# Editing a minibinder against a CHRD domain

The surface we want to cover is a patch of strands flanked by loops. One loop offers hydrophobic side chains around an aspartate, another presents neighboring arginines, and the strands add a serine, a tryptophan and more arginines. It belongs to a CHRD domain-containing protein from an Acidobacteriota bacterium.

Here is the target: MMARTRQPATGTMVHGLAVWGVLGLFVGTPHAQDEEQFRGRLSVLPVDFATAPTMSGSGEAHATFADSMLVVTGRFEGLSSRATVAHLHRAPPARRGPVAFTLEVTSGISGTVGGTFELNPAETRTLRESGYYVQIHTETNDAGEIRGWLMPR

And here is our starting binder, 71 residues in three helices: MYKEILELQKKLKYIMGDDDPDNVTDEEVKDALNSARKLRKKLKKSSDKSPLAKYARKILRSFLRNFGGID

A model of the two together, with the target as the first chain:
Amino acid sequence: MMARTRQPATGTMVHGLAVWGVLGLFVGTPHAQDEEQFRGRLSVLPVDFATAPTMSGSGEAHATFADSMLVVTGRFEGLSSRATVAHLHRAPPARRGPVAFTLEVTSGISGTVGGTFELNPAETRTLRESGYYVQIHTETNDAGEIRGWLMPR
Amino acid sequence: MYKEILELQKKLKYIMGDDDPDNVTDEEVKDALNSARKLRKKLKKSSDKSPLAKYARKILRSFLRNFGGID
Repeated sequence: MMARTRQPATGTMVHGLAVWGVLGLFVGTPHAQDEEQFRGRLSVLPVDFATAPTMSGSGEAHATFADSMLVVTGRFEGLSSRATVAHLHRAPPARRGPVAFTLEVTSGISGTVGGTFELNPAETRTLRESGYYVQIHTETNDAGEIRGWLMPR
Repeated sequence: MYKEILELQKKLKYIMGDDDPDNVTDEEVKDALNSARKLRKKLKKSSDKSPLAKYARKILRSFLRNFGGID
């Protein structure tokens, strides 16, 4: 099962062409119509004594979903070493799973995380079933240090 | 107390390890949650300050904060 890194859908095209030059076209504020909200607390979830002493940190992730577009934003602090990469992983809550998408992340012990992705119907269903978690990896904990599931709000 | 902590760690490692999530059932997650709640209650009443008990409290706080309401 290869993790797929999806590029964020670049919204630039939508902005330039679908905009208000066309009668009745609603490129819409995601805020006003079918927008779904998701939230996750990022925390250390160590399940092994070998790694627990070296893991620290906390954060919060938010996501909105509208028009097939998932927008993830988040912040983190207090990592044991600097963040190196972040992902959305696919698994039901309290279980681990493969990489689904690659997020952008600040290279530091604190910073931000996020990305924008166009989802297909299966991915949308996974999102609505709380099947994605944000995970931040660090120099010391390259298998992941903090994580949290995006839960519907 | 020592055995209970190690047994819970085995359960948590099983459900949240790098294994395929399809091999873990909802019942197994619920069992781990129930075990975690019971152990946290015991640890709150305990004066055990050993390194094992300290890490168990940290793990239980994080796990139950994140998943205590999914069952």

Every structure and every effect on binding that follows is computed, and none is measured. We compare each mutant with the parent, meaning the best design so far. Edits are always in the binder.

## M16Y, G17Q, D26Y and I59K

M16 rests against target L45 and W149, and its backbone hydrogen-bonds to target R96. G17 grazes that arginine, D26 forms a salt bridge with target R95, and I59 brushes target P46.

With these edits in place, the binder is predicted to underperform the parent badly. It cannot be placed reliably on the target, so we have no new contacts to tell us which edit matters.

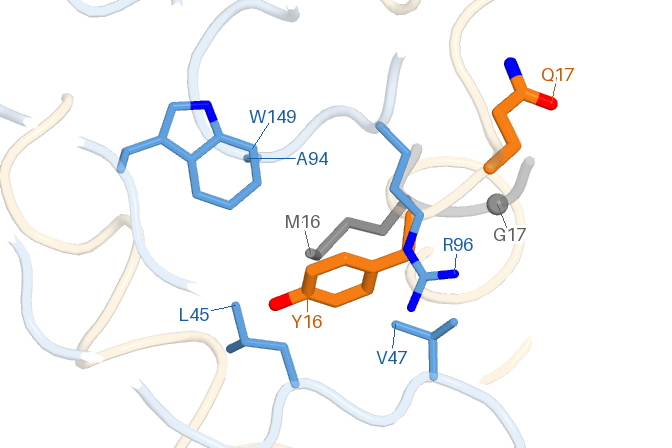
M16Y and G17Q, laid onto the parent's pose, with old side chains gray, new ones orange, and target L45, V47, A94, R96 and W149 blue. These views use one predicted model apiece and draw its polar contacts as dashes; only those that persist from model to model count as bonds in the text.

## L12M, I15V, M16L and I70F

L12 leans on target V47, and M16 on target L45 and W149. I15 skims target A94 through R96, while I70 skims target P93 and A94.

Predicted binding under these edits is impaired, and again the placement is uncertain. All four positions stay hydrophobic, so shape may be the issue.

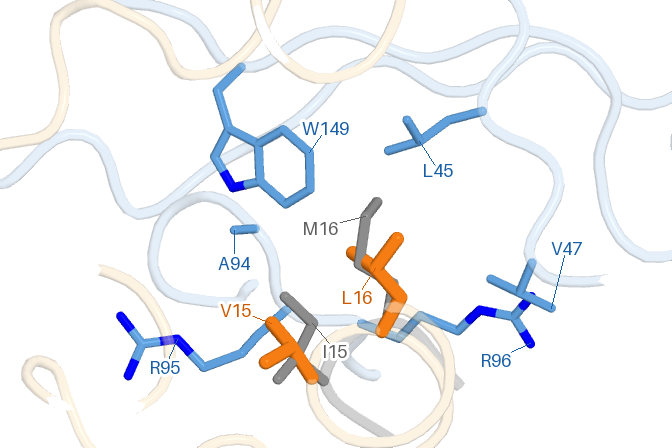
M16L and I15V, with target L45, V47, A94, R95, R96 and W149.

## Q9E and N66Q

Q9, in helix 1, lies against target V47 and F49. N66, in helix 3, hydrogen-bonds to target S43 and touches target L45.

This pair is worth a look, because it improves predicted binding, and it becomes our parent. Q66 keeps the serine bond and adds hydrogen bonds to the backbone of target R41 and R147. E9 bonds to the backbone of target F49, although it sits near the like charge of target D48. Glutamine's extra reach is a plausible explanation, but we cannot separate the edits.

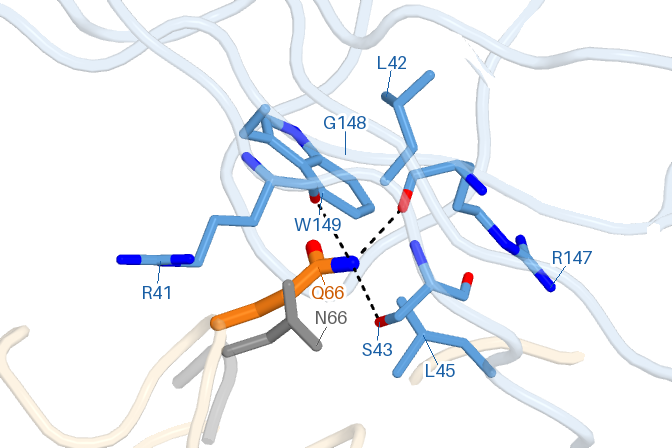
N66Q, with target R41, S43, L45, R147 and W149.

## R65M

R65, in helix 3, lies against target R41, positive beside positive.

As for R65M, the binder ends up with about the same predicted affinity, and we keep the parent. Methionine holds the same contact, which suggests that the charge repulsion costs little.

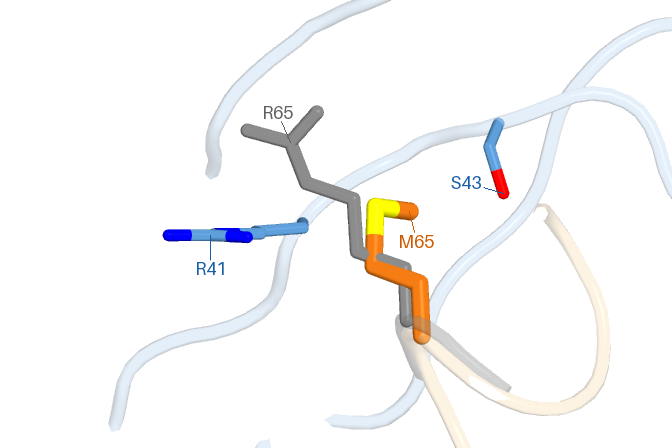
R65M, with target R41 and S43.

## L12Y, I15Q, V29P and Q66A

L12 now only grazes target V47, and I15 skims target A94 through R96. V29 touches target R95, while Q66 hydrogen-bonds to target R41, S43 and R147.

What these edits produce is far weaker predicted binding, with no dependable pose. Proline may disrupt helix 2, and alanine cannot make glutamine's side-chain bonds. Either could contribute.

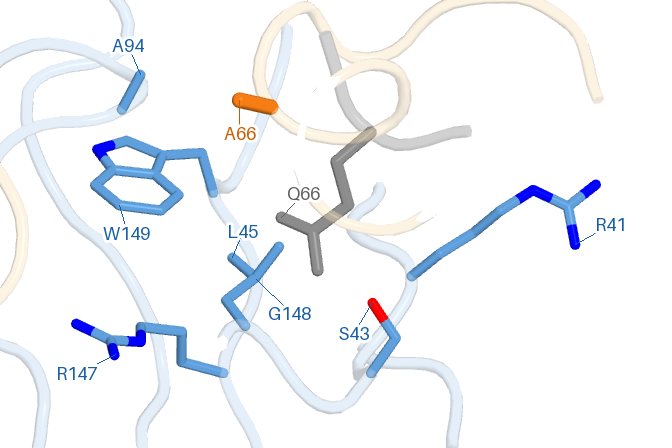
Q66A, laid onto the parent's pose, with target R41, S43, R147 and W149.

## P21A

P21, in the loop after helix 1, nestles against target A91, P92 and R95.

P21A is predicted to disfavor binding, so proline stays. Alanine merely brushes target R96, and the salt bridge to that arginine passes from binder D19 to D18. The proline ring probably supplies both a contact surface and stiffness for the loop.

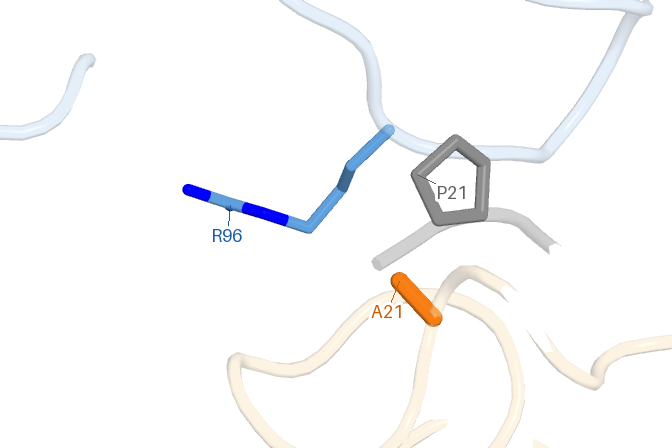
P21A and target R96, with the parent laid onto the new pose.

## I15Y, T25S, L52I and A53M

I15 and T25 lightly touch the target's loop around R95. L52 meets target F49, and A53 has no lasting contact.

With these edits in place, the binder is expected to underperform the parent. The new side chains make similar or lighter contacts, but binder P21 loses target A91 and P92, so the cost may be indirect.

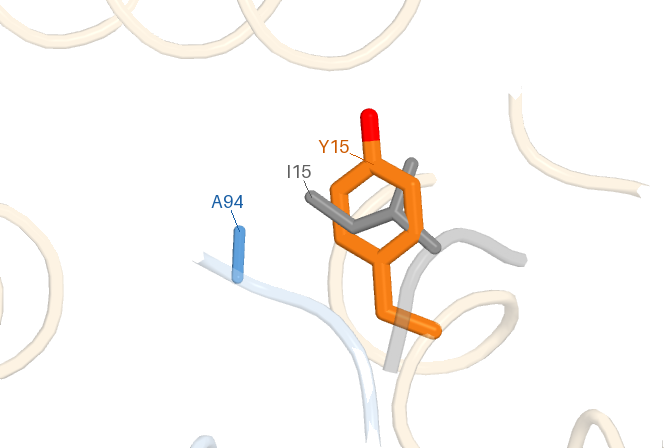
I15Y, with target A94.

## M16D

In the current parent, M16 sits near the end of helix 1, against target A94.

Computed binding under M16D is improved, and we carry it forward. Aspartate forms a salt bridge with target R147, touches target P46, and hydrogen-bonds through its backbone to target R96. Binder K13 also regains a salt bridge with target D48. With arginines so close, this spot apparently suits a short acid better than methionine.

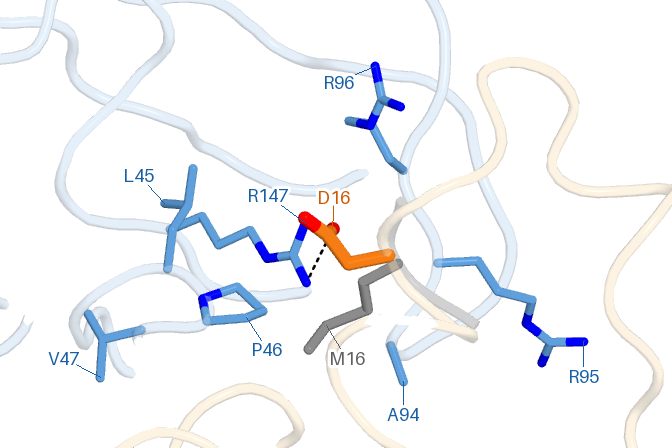
M16D, with target P46, A94, R96 and R147.

## L12I

One helical turn away, L12 just reaches target P46.

L12I deserves a look, because it improves predicted binding, and it joins the parent. Isoleucine settles against that proline. It has the same atoms as leucine, so branching closer to the backbone presumably gives the better fit.

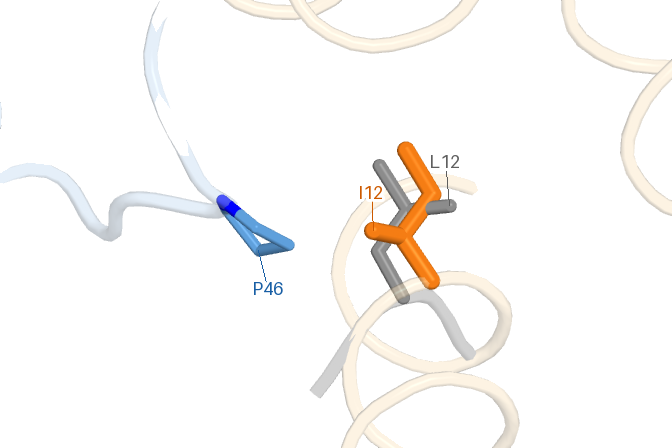
L12I, with target P46.

## I15E and D18Y

I15 now rests on target A94, and the loop residue D18 grazes target R96.

As for this pair, the binder ends up far worse in predicted binding. Y18 lies against the arginine, but E15 finds no steady partner, and binder I12 and D16 both lose target P46. The edits may unseat this end of helix 1.

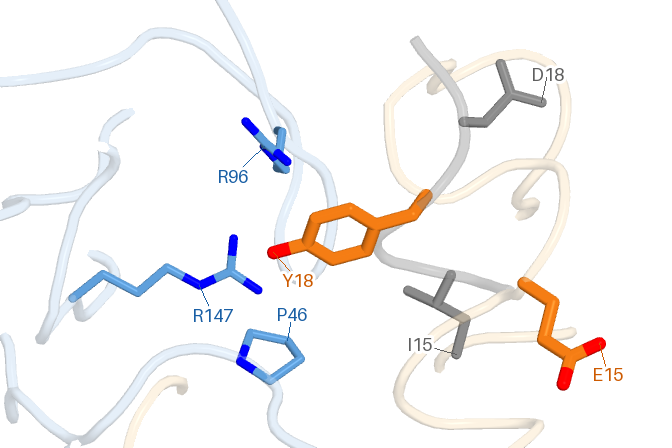
I15E and D18Y, with target P46, R96 and R147 and the parent laid onto the new pose.

## E9F

E9 lies against target D48, acid beside acid.

What E9F produces is much weaker predicted binding. The ring only skims target F49, while binder Y55 loses its hydrogen bond to that residue's backbone. A bulky hydrophobic group here seems to disturb its neighbors without finding a good seat itself.

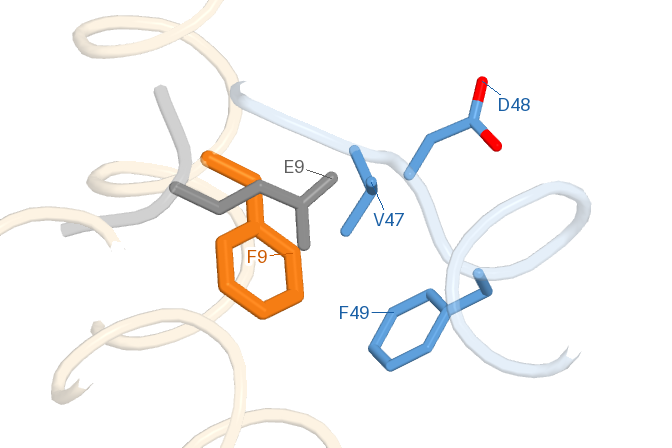
E9F, with target V47, D48 and F49.

## I15K, D16Q, S62M and G68Y

I15 touches target A94, and D16 pairs with target R147. S62 hydrogen-bonds with target S43 and V44, and G68 brushes target R41 and M151.

Together, these edits strongly disfavor predicted binding. K15 makes a backbone hydrogen bond to target R96, and Y68 bonds to target R39. But Q16 lacks the salt bridge, and M62 touches target V44 without serine's bonds. Those losses probably outweigh the gains.

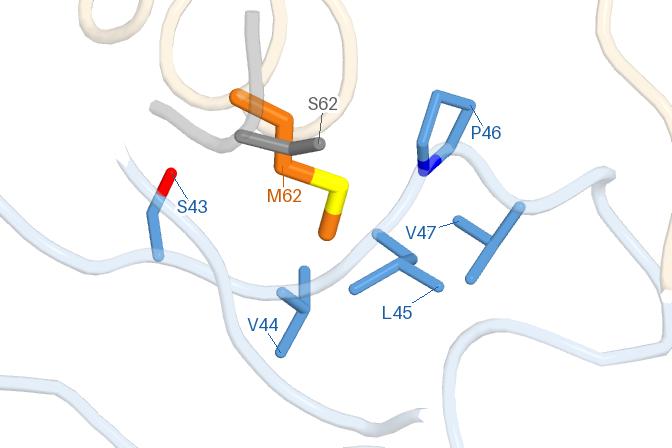
S62M, with target S43 through V47.

## I15L, V24Y, Y55K and Q66V

I15 meets target A94, and V24 meets target R95. Y55 covers target D48, F49 and A52, while Q66 hydrogen-bonds with target R147 and W149.

With these edits in place, the binder falls far below the parent in predicted binding. The pose shifts. Y24 adds a bond to the backbone of target A94, but L15 loses steady contact, and K55 and V66 touch the target without hydrogen bonds. Weaker anchoring of helix 3 is one possible cause.

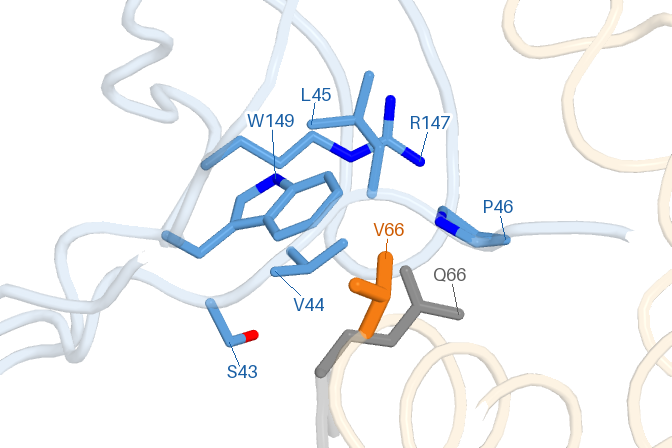
Q66V, with target S43, P46, R147 and W149 and the parent laid onto the new pose.

## I15L

Now we see I15L alone, replacing the isoleucine that rests on target A94.

Predicted binding under I15L is preserved, and the parent stays. Leucine only brushes target A94 and R95, so snug contact here seems dispensable. That points toward the other edits, or their combination, in the previous mutant.

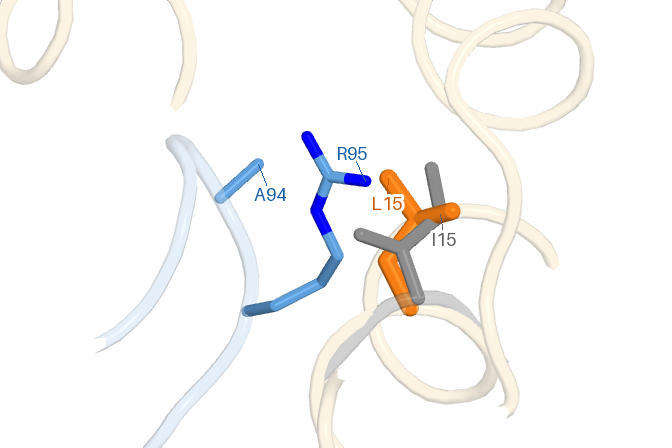
I15L, with target A94 and R95.

## D18G and Y55W

D18 grazes target R96. Y55 covers target D48, F49 and A52, and hydrogen-bonds to the backbone of that phenylalanine.

This pair is worth a look, because it severely impairs predicted binding. W55 bonds to the backbone of target D48 instead and loses target A52. G18 has no steady contact, and neighboring D19 loses its salt bridge with target R96. A looser loop, a larger ring or both could be responsible.

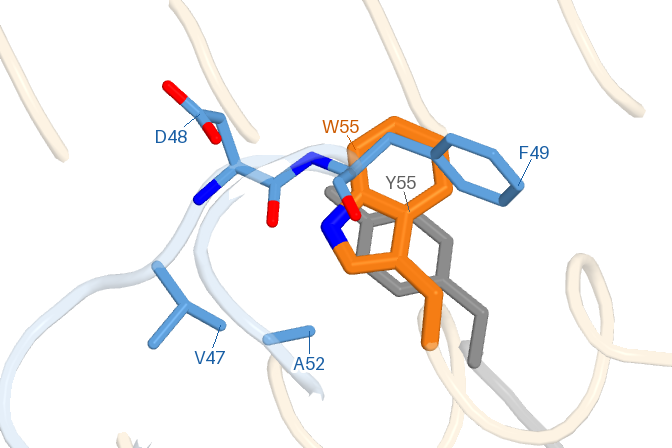
Y55W, with target V47, D48, F49 and A52.

## L6F, P51K, L52I and F67T

L6, P51 and L52 have no steady target contacts in this parent. F67, at the end of helix 3, leans on target P93 and A94.

As for these edits, the binder ends up with better predicted binding, and we keep all four. I52 meets target F49, which F6 and K51 also graze, and T67 sits against target A94 and W149. Both ends of helix 3 may fit better, though no single edit can take the credit.

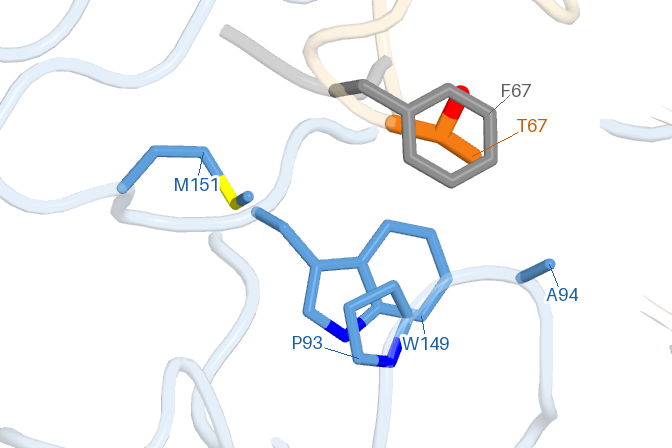
F67T, with target P93, A94, W149 and M151.

## I15L and R61K

I15 now touches target A94 and R95, while R61, in helix 3, has no regular target partner.

What this pair produces is essentially unaltered predicted binding, so the parent stands. L15 still meets target A94, and K61 remains unengaged. Keeping similar size and charge appears to be enough.

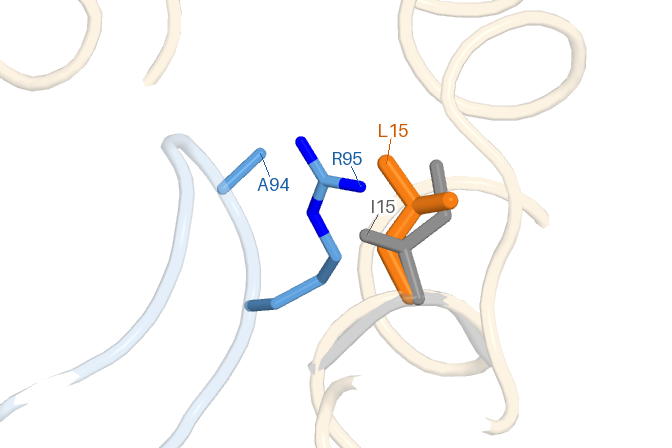
I15L, with target A94 and R95.

## K44L

Binder K44, in helix 2, makes no lasting contact with the target.

K44L is predicted to disfavor binding. Leucine makes no lasting contact either, yet binder K13, I15 and Y55 lose contacts elsewhere. Nothing at the edited position explains this result.

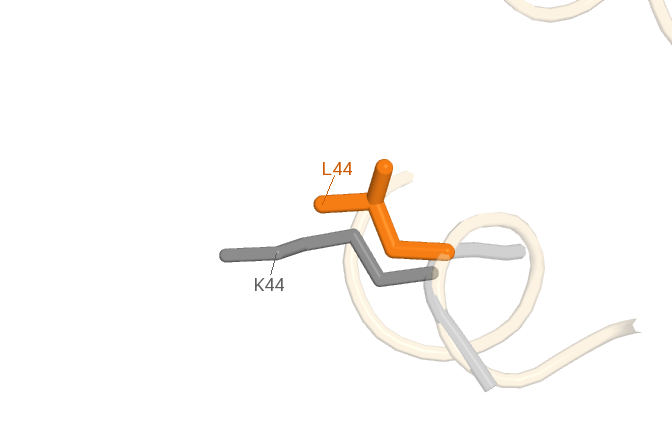
K44L, with the parent laid onto the new pose and no target residue near enough to draw.

## I15L, D19N, S62R and Q66D

I15 touches target A94 and R95, and D19 pairs with target R96. The S62 backbone bonds to target S43, and Q66 hydrogen-bonds with target S43, V44, R147 and W149.

With these edits in place, the binder is predicted to underperform the parent by a wide margin. L15 makes only light contact, R62 meets target V44, and N19 gives up the salt bridge. D66 gains one with target R147 but loses glutamine's hydrogen bonds, which may be a poor trade.

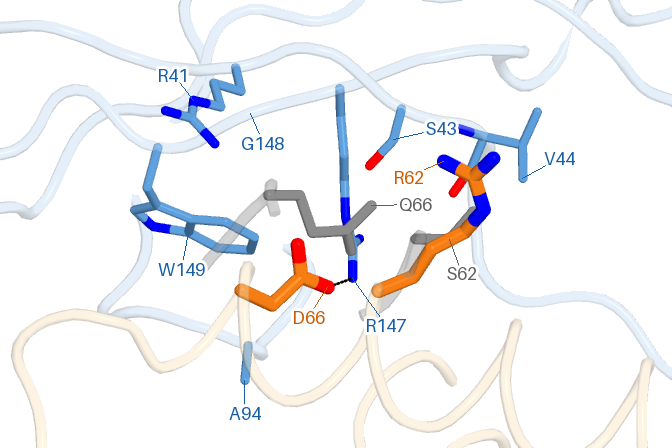
Q66D and S62R, with target S43, V44, R147 and W149.

## What this target wants

Our best design carries L6F, Q9E, L12I, M16D, P51K, L52I, N66Q and F67T. Its interface is modelled with confidence, and it is predicted to bind far better than the start.

Here is its sequence: MYKEIFELEKKIKYIDGDDDPDNVTDEEVKDALNSARKLRKKLKKSSDKSKIAKYARKILRSFLRQTGGID

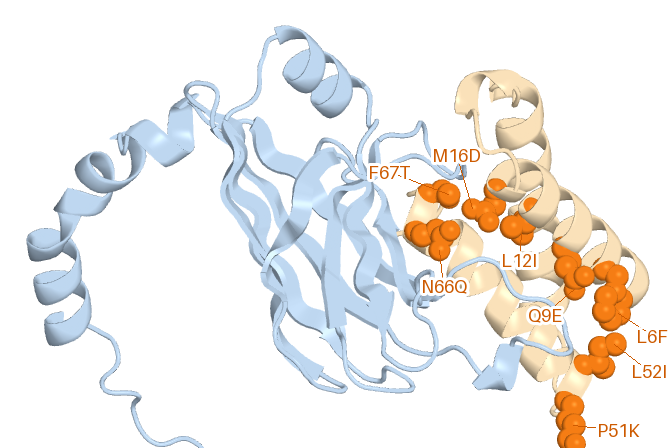
The whole final complex, with the target pale blue, the binder pale orange and side chains that differ from the start as orange spheres.

So what do the predictions favor? On helix 1, single edits support a short acid at position 16, facing target R147, and isoleucine at 12, against target P46. Position 9 prefers glutamate to phenylalanine, while 15 accepts isoleucine or leucine. Further along, the predictions favor proline at 21, and the best design keeps acids at 19 and 26 for target R96 and R95.

On helix 3, the evidence comes mostly from combined edits, so it is less certain. It favors tyrosine at 55 beside target F49, a small serine at 62, and glutamine at 66 to hydrogen-bond across the target's strands. Isoleucine at 52 and threonine at 67 fit that arrangement.

The predictions argue against trading these polar contacts for bulk or replacing the loop proline with alanine. They also caution us against assuming that removing a like charge will help, or that a residue without target contacts is free to change.